User: The target is RraA, the regulator of ribonuclease E activity, from an unclassified Pseudomonas, and may be one domain of it: MNTPTADLCDAHDAGQGQGELMILPGEWRWFGQERSFSGPVSTVETGGSNYHIRQALAEPGAGRVLLIDAQGDQRACIGENLALLARRNGWAGVVVRGNLRDAAQLKDISLGVVALGTWPARTENNEGGRRDVPVLLENRPILPGDVVCADEDGVLILRHR

The starting design is an 82-residue minibinder: MSEEEERIKRLKELLEKLKEQAKEEGVSLKEALKNLTIMKFDEDGKPMYHIALKTKDGWEHVDVPEETGKKLKKEVEEILSQ

A model of the two together, with the target as the first chain:
């Protein structure tokens, strides 16, 4: 059972948490069945392609969350098939700074899926982008291995020193 | 020691670790720099640079003032251009 993000913020303000807590700003929209999820972060910068998303989600997720930076690409970088792959491989969730598609189908998938919006056309699928690197999202440096905690109130990044 | 001095000391330690990793792996400094990430960001209106090094145990990092980060970025770019 996941600690609510509001409680994590309250505990941090009271000096009870260890390390850093960052609120990842954005009007996050929920698409998957799971409205609360958390896990260690793996990162992707898309570079206009879903290549590294496909590669990462094909690995055993082991409760990880994939944090995707679409880098301003309007096109959808994930849809139903990749979300099903993530669920099948044990990922806890996917956080997309960008757009996705298949929203109607995603609501029936037992997976945490948050994104900023939707677009009906997909990205390229050939090699592009990079993975497992630090990413700068909304002026927040995020490292692979940071922890995402997400629910309907927001998306937090936690970093132990 | 001032906070800025501590951050610069940590940067030097991080860069020494990068050199040690290159030696252990038998690769050039240019190749080893693929494990180093330099990102400019703003901390409460103050420009800063986030320097992160990928190690076997995860990512080690330090945030440094703009002047320090710019100098490092320039040095890295010079090495990569060789």
């Amino acid at each position: 059972m996941n600690t609510p993000t509001a409680d994590l913020c309250d505990a941090h303000d009271a000096g009870q948490g260890q390390g850093e807590l960052m609120i990842l700003p954005g009007e996050w929209r929920w698409f998957g069945q799971e409205r609360s999820f958390s896990g260690p972060v793996s990162t992707v910068e898309t570079g206009g392609s879903n290549y590294h998303i496909r590669q990462a989600l094909a690995e055993p997720g082991a409760g990880r969350v994939l944090l995707i930076d679409a880098q301003g690409d309007q096109r959808a970088c994930i849809g139903e098939n990749l979300a099903l792959l993530a669920r099948r491989n044990g990922w806890a969730g996917v956080v997309v700074r960008g757009n996705l598609r298949d929203a109607a189908q995603l609501k029936d998938i037992s997976l945490g899926v948050v994104a900023l919006g939707t677009w009906p056309a997909r990205t390229e699928n050939n090699e592009g982008g990079r993975r497992d690197v630090p990413v700068l999202l909304e002026n927040r440096p995020i490292l692979p291995g940071d922890v995402v905690c997400a629910d309907e109130d927001g998306v937090l990044i936690l970093r132990h020193r | 020691m001032s906070e800025e001095e501590e951050r610069i000391k940590r940067l030097k330690e991080l860069l020494e670790k990068l050199k040690e990793q290159a030696k252990e792996e038998g690769v050039s400094l240019k190749e080893a720099l693929k494990n180093l990430t330099i990102m400019k960001f703003d901390e409460d209106g103050k420009p800063m640079y986030h320097i992160a090094l990928k190690t076997k145990d995860g990512w080690e990092h330090v945030d440094v003032p703009e002047e320090t980060g710019k100098k490092l970025k320039k040095e890295v770019e010079e090495i990569l251009s060789q």

Where do they meet?

Model: The site is a largely nonpolar patch around the target's Pro134, Val135, Leu136, Pro141, Leu143 and Pro144, bordered by Glu20, Asn139 and Arg159. The binder faces it with three strands: the first carries Thr37, Met39, Phe41 and Asp42, the second His50, and the third Trp59 and His61. All structures and changes in binding here are computed, not measured.

User: What does tryptophan in place of Ala52, on the binder's second strand, do?

Model: Predicted affinity decreases. Ala52 only grazes the target's Pro134 and Leu143, and with tryptophan the binder cannot be placed reliably. There may be too little room for so large a ring.

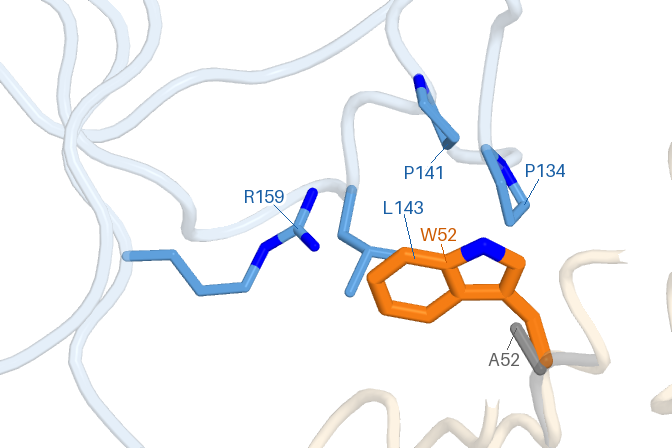
Tryptophan in place of Ala52, overlaid on the earlier pose near Pro134 and Leu143, with the old side chain gray, the new one orange and target residues blue. These views use one predicted model apiece and draw its polar contacts as dashes; the description keeps to bonds found in a majority of the models.

User: And methionine in place of Thr37?

Model: Predicted binding is weaker than for the starting design. Thr37 rests against the target's Pro134, while the methionine design has no dependable pose. A short, branched side chain may suit this strand position better.

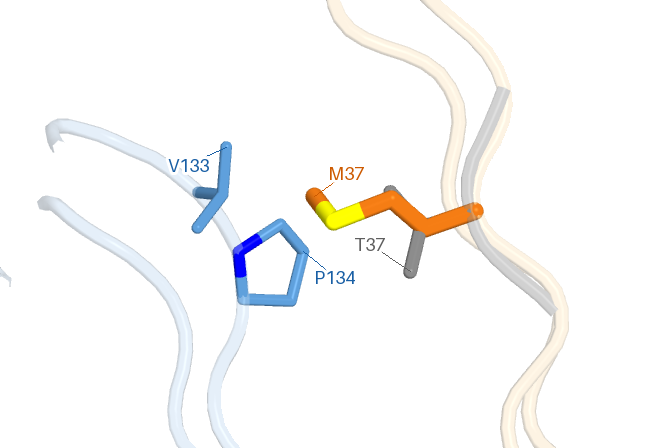
Methionine in place of Thr37, overlaid on the earlier pose beside the target's Val133 and Pro134.

User: What about lysine in place of Asp42, together with glycine in place of Trp59?

Model: The predicted effect is negative. Asp42 makes a backbone hydrogen bond with the target's Asn139, and Trp59 covers its Val133, Pro134, Leu143 and Pro144. The new pose is uncertain. Losing the big ring is a plausible cause, but the edits cannot be separated.

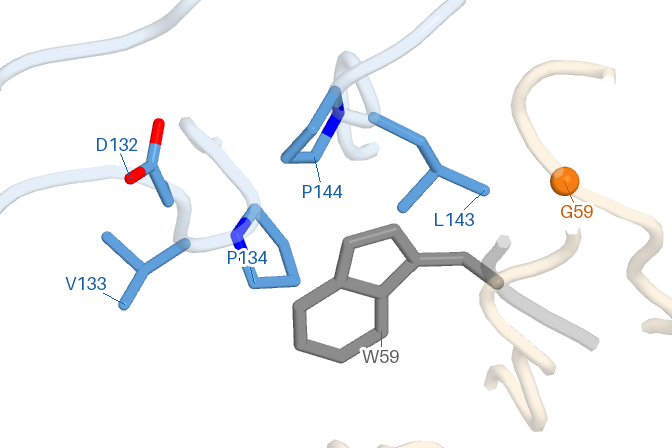
Glycine in place of Trp59, with the target's Val133, Pro134, Leu143 and Pro144.

User: How does aspartate in place of Phe41 fare?

Model: It lowers predicted affinity. Phe41 lies against the target's Pro141, and with aspartate no trustworthy pose emerges. Aromatic rings stack well on proline, which a small charged group probably cannot mimic.

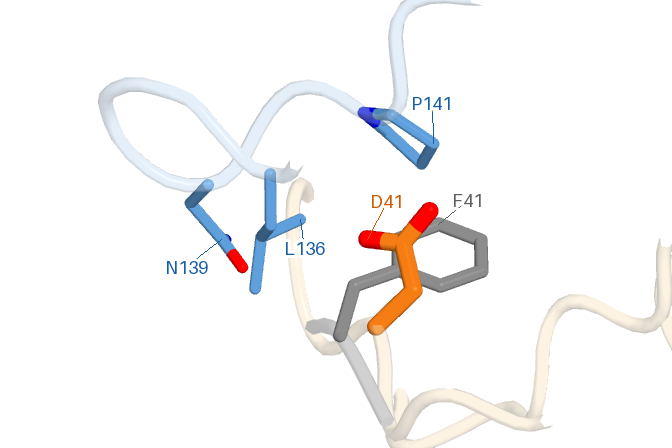
Aspartate in place of Phe41, overlaid on the earlier pose near the target's Leu136, Asn139 and Pro141.

User: What happens with tyrosine in place of Lys40?

Model: This design has weaker predicted binding. Lys40 merely brushes the target's Leu136, and the tyrosine design's placement is unclear. So faint a contact does not explain the loss.

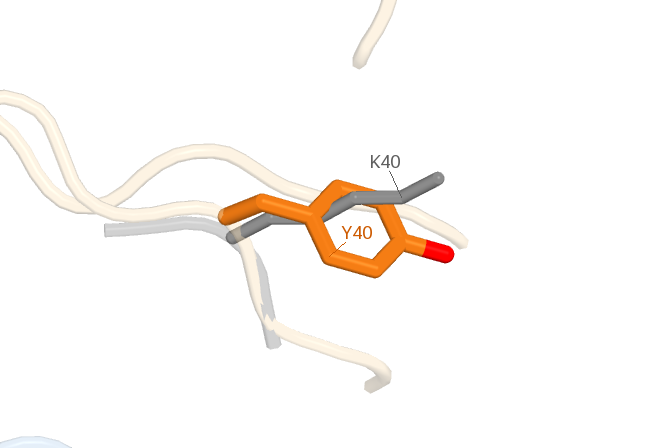
Tyrosine in place of Lys40, with no target residue near enough to draw.

User: And asparagine in place of Asp42?

Model: Predicted affinity is about unchanged, so the starting design remains the running best. The backbone hydrogen bond to the target's Asn139 should not need a charged side chain, but the new pose is too uncertain to show whether it survives.

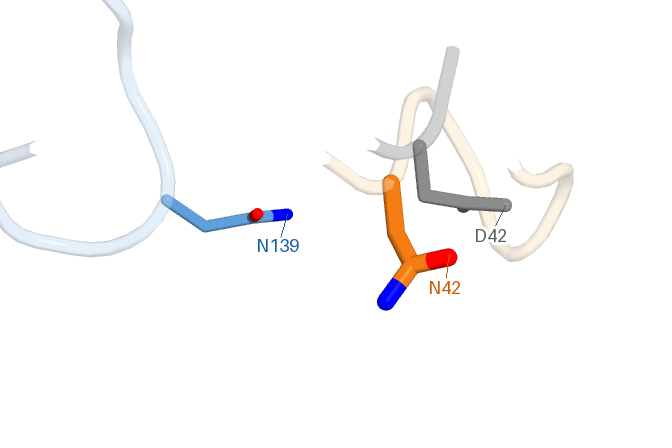
Asparagine in place of Asp42, with the target's Asn139.

User: What about tyrosine in place of Phe41?

Model: Predicted affinity increases, and this design becomes the running best. Tyrosine lies against the target's Pro141 just as phenylalanine does. Its hydroxyl may suit a partly exposed position, though no new contact accounts for the gain.

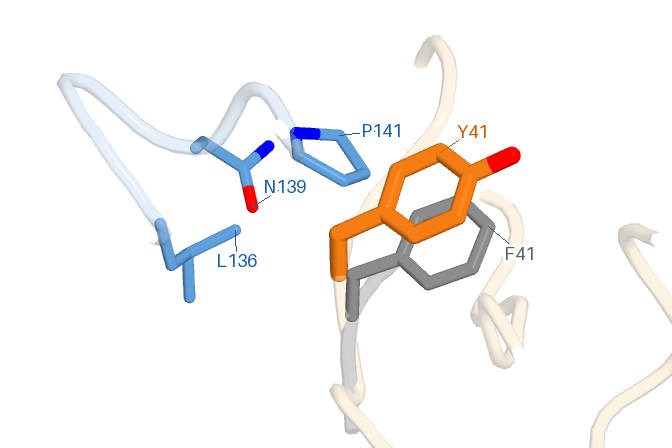
Tyrosine in place of Phe41, with the target's Leu136, Asn139 and Pro141.

User: With Tyr41 carried forward, what does arginine in place of Met39 do?

Model: Predicted binding is much weaker. Met39 nestles among the target's Pro134, Val135, Leu136 and Pro141, whereas the arginine design finds no reliable pose. Burying a charge in that nonpolar spot is probably costly.

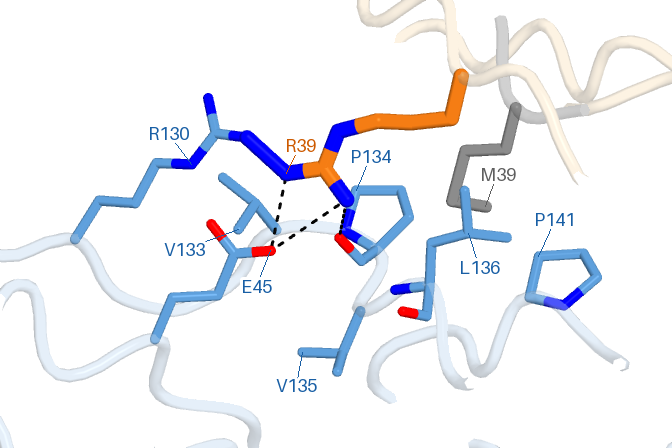
Arginine in place of Met39, with target residues including Pro134, Val135, Leu136 and Pro141.

User: And arginine in place of Tyr41?

Model: The predicted effect is strongly negative. The ring against the target's Pro141 is gone, and the pose becomes doubtful. Together with the aspartate result, this suggests the position needs an aromatic ring rather than either charge.

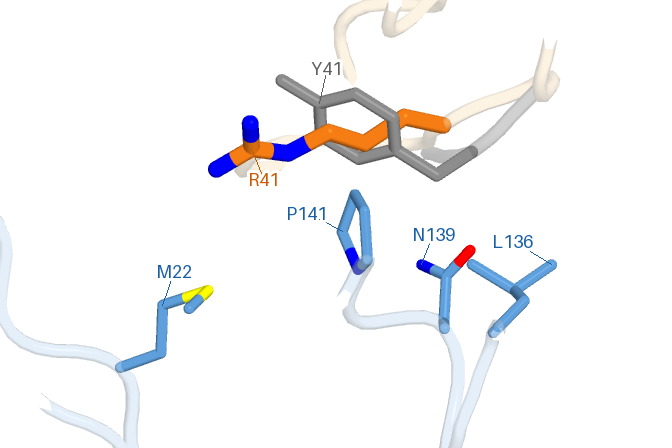
Arginine in place of Tyr41, overlaid on the earlier pose near the target's Leu136, Asn139 and Pro141.

User: What does asparagine in place of Asp42 do now that Tyr41 is present?

Model: Predicted binding stays about level, and the running best keeps Asp42. This time the model shows the hydrogen bond to the target's Asn139 intact, as fits a bond made through the backbone.

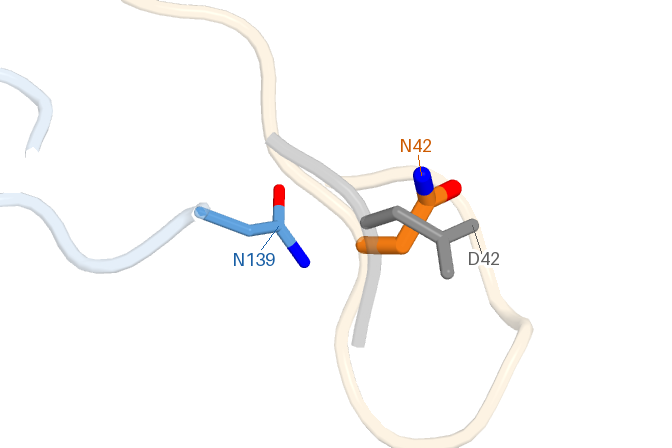
Asparagine in place of Asp42 in the Tyr41 design, with the target's Asn139.

User: How about leucine in place of Ala52, with phenylalanine in place of Trp59?

Model: Predicted affinity decreases sharply. In the running best, Trp59 covers the target's Pro134, Leu143 and Pro144, and Ala52 lightly meets Pro134 and Leu143. The edited binder has no convincing placement. Crowding by leucine, the smaller ring, or both could be responsible.

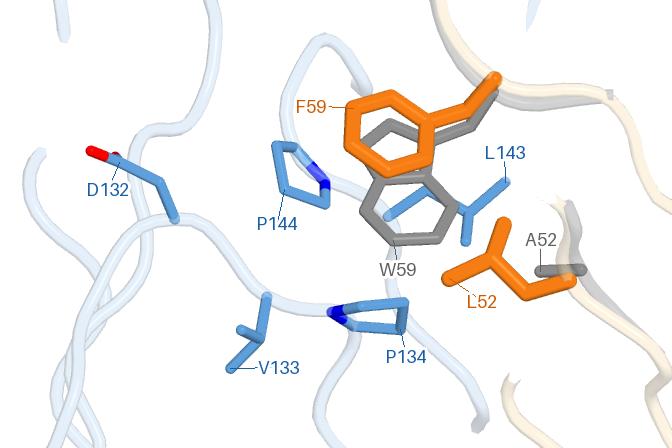
Phenylalanine in place of Trp59 and leucine in place of Ala52, overlaid on the earlier pose near the target's Pro134, Leu143 and Pro144.

User: What about aspartate in place of Glu60, on the third strand, with glutamate in place of Leu80, on the third helix?

Model: Predicted binding is stronger, and both edits enter the running best. Neither position keeps a consistent contact with the target, before or after, so the contacts do not explain the gain, and neither edit can be credited alone.

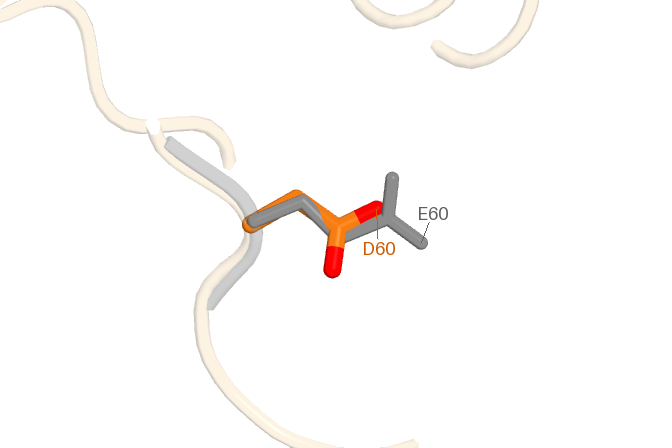
Aspartate in place of Glu60, with no target residue near enough to draw.

User: And isoleucine in place of Met39?

Model: There is a large decrease in predicted affinity. Methionine's fit against the target's Pro134, Val135, Leu136 and Pro141 gives way to an uncertain pose. Since isoleucine is nonpolar too, methionine's flexible, unbranched shape seems to matter as well as its lack of charge.

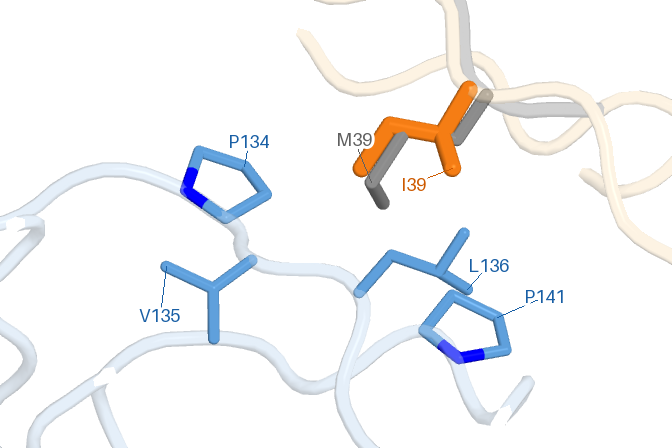
Isoleucine in place of Met39, with the target's Pro134, Val135, Leu136 and Pro141.

User: What does phenylalanine in place of His50 do?

Model: Predicted affinity increases greatly, making this the running best. His50 touches only the target's Pro141, while phenylalanine also reaches Leu143 and Arg159. The larger, less polar ring probably fills the space between them better.

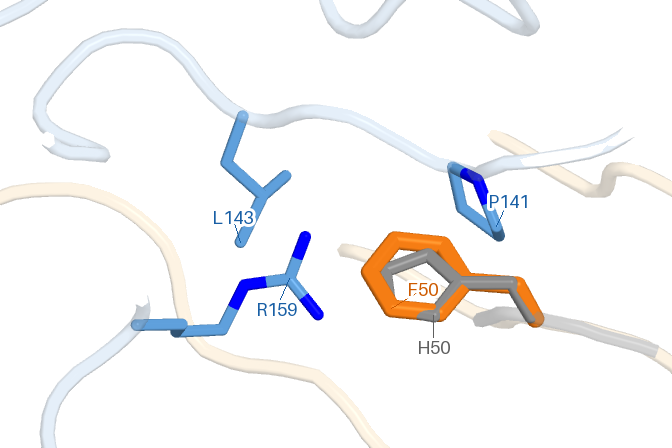
Phenylalanine in place of His50, with the target's Pro141, Leu143 and Arg159.

User: With Phe50 kept, how does aspartate in place of His61 fare?

Model: The predicted effect is roughly neutral, so His61 stays. Aspartate keeps histidine's contact with the target's Leu143 and adds salt bridges to its Arg159 and Arg161. However, it sits near the target's negative Glu20, and the binder's Arg10 now approaches the positive Arg161. Attraction and repulsion may cancel.

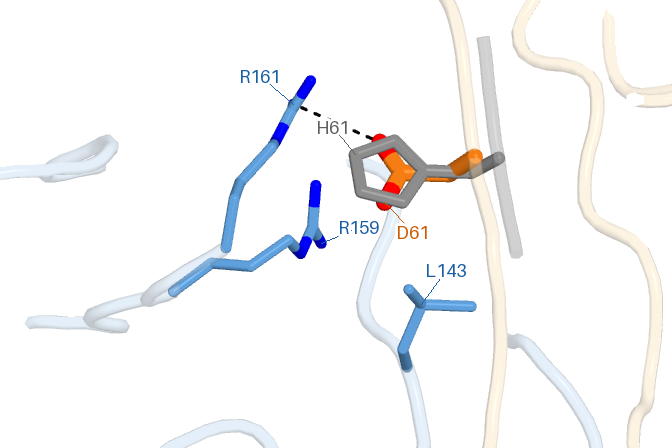
Aspartate in place of His61, with the target's Leu143, Arg159 and Arg161.

User: And arginine in place of Phe50?

Model: Predicted binding weakens. Arginine still touches the target's Pro141, adds a hydrogen bond to its backbone and forms a salt bridge with Glu20. But it loses the packing against Leu143 and Arg159, and brings a positive charge close to the latter. The polar gains apparently do not make up for that.

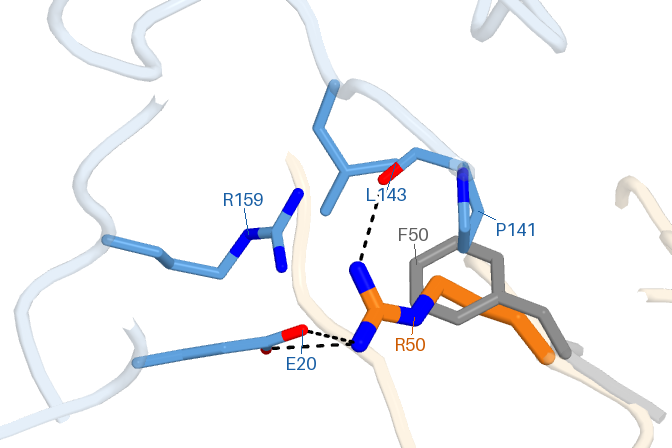
Arginine in place of Phe50, with the target's Glu20, Pro141, Leu143 and Arg159.

User: What about methionine in place of Trp59?

Model: Predicted affinity falls steeply. Methionine still meets the target's Pro134 and Leu143 but no longer reaches Pro144. A slim chain probably cannot cover this surface as a broad, flat ring does.

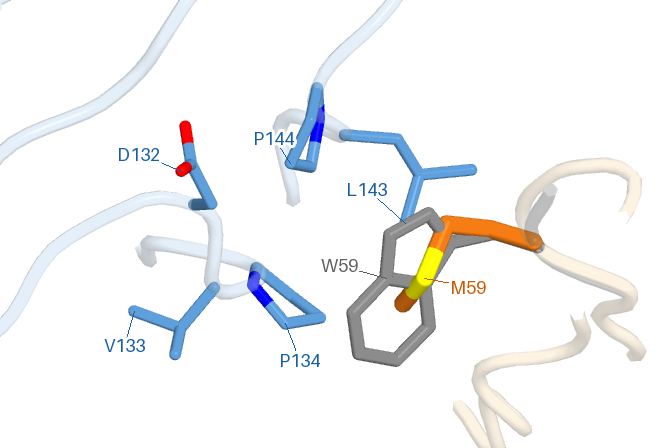
Methionine in place of Trp59, with the target's Pro134, Leu143 and Pro144.

User: And histidine in place of Trp59?

Model: The predicted effect is negative, though less so than with methionine. Histidine keeps the contacts with the target's Pro134, Leu143 and Pro144. A flat ring seems to help, but this smaller, more polar one probably buries less surface than tryptophan.

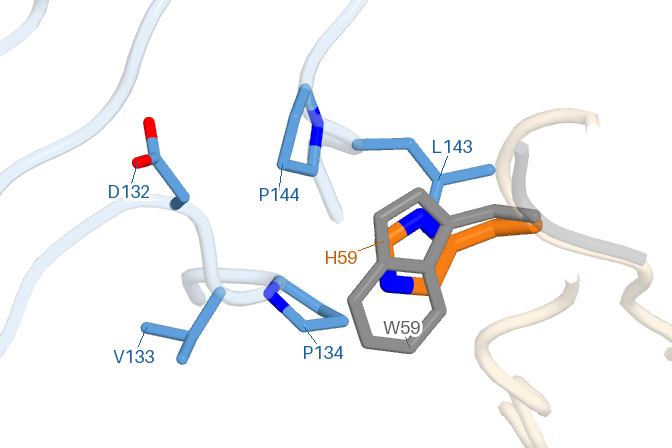
Histidine in place of Trp59, with the target's Pro134, Leu143 and Pro144.

User: Which design is best overall?

Model: It is the one with tyrosine in place of Phe41, phenylalanine in place of His50, aspartate in place of Glu60 and glutamate in place of Leu80. Its predicted binding is much stronger than the starting design's, and its interface is modelled with confidence.

Its sequence is: MSEEEERIKRLKELLEKLKEQAKEEGVSLKEALKNLTIMKYDEDGKPMYFIALKTKDGWDHVDVPEETGKKLKKEVEEIESQ

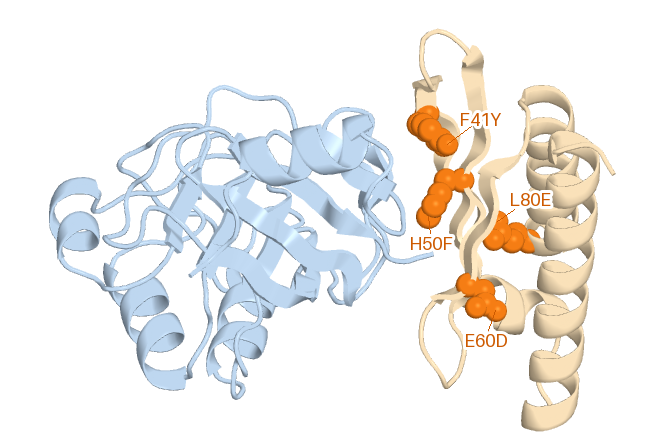
The whole final complex, with the target pale blue, the binder pale orange and the side chains that differ from the start as orange spheres.

User: What does this target want from a binder?

Model: The predictions favor aromatic rings and a flexible nonpolar chain over the target's proline-rich patch. On the binder, that means Met39 against the target's Pro134, Val135, Leu136 and Pro141; Tyr41 on Pro141; Phe50 across Pro141, Leu143 and Arg159; and Trp59 over Pro134, Leu143 and Pro144.

Around this core, they favor keeping the binder's Thr37, Lys40 and probably a small residue at 52. Position 42 bonds to the target's Asn139 through the backbone and accepts aspartate or asparagine, while 61 accepts histidine or aspartate. Asp60 and Glu80 are favored only as a pair, for no evident reason. The binder's Asp63 lies near the like-charged Glu20 of the target, but no edit tests it.

The predictions argue against charges at binder positions 39, 41 and 50, a branched chain at 39, and smaller side chains at 59. Where new salt bridges appear, they come with like charges nearby and bring no predicted gain.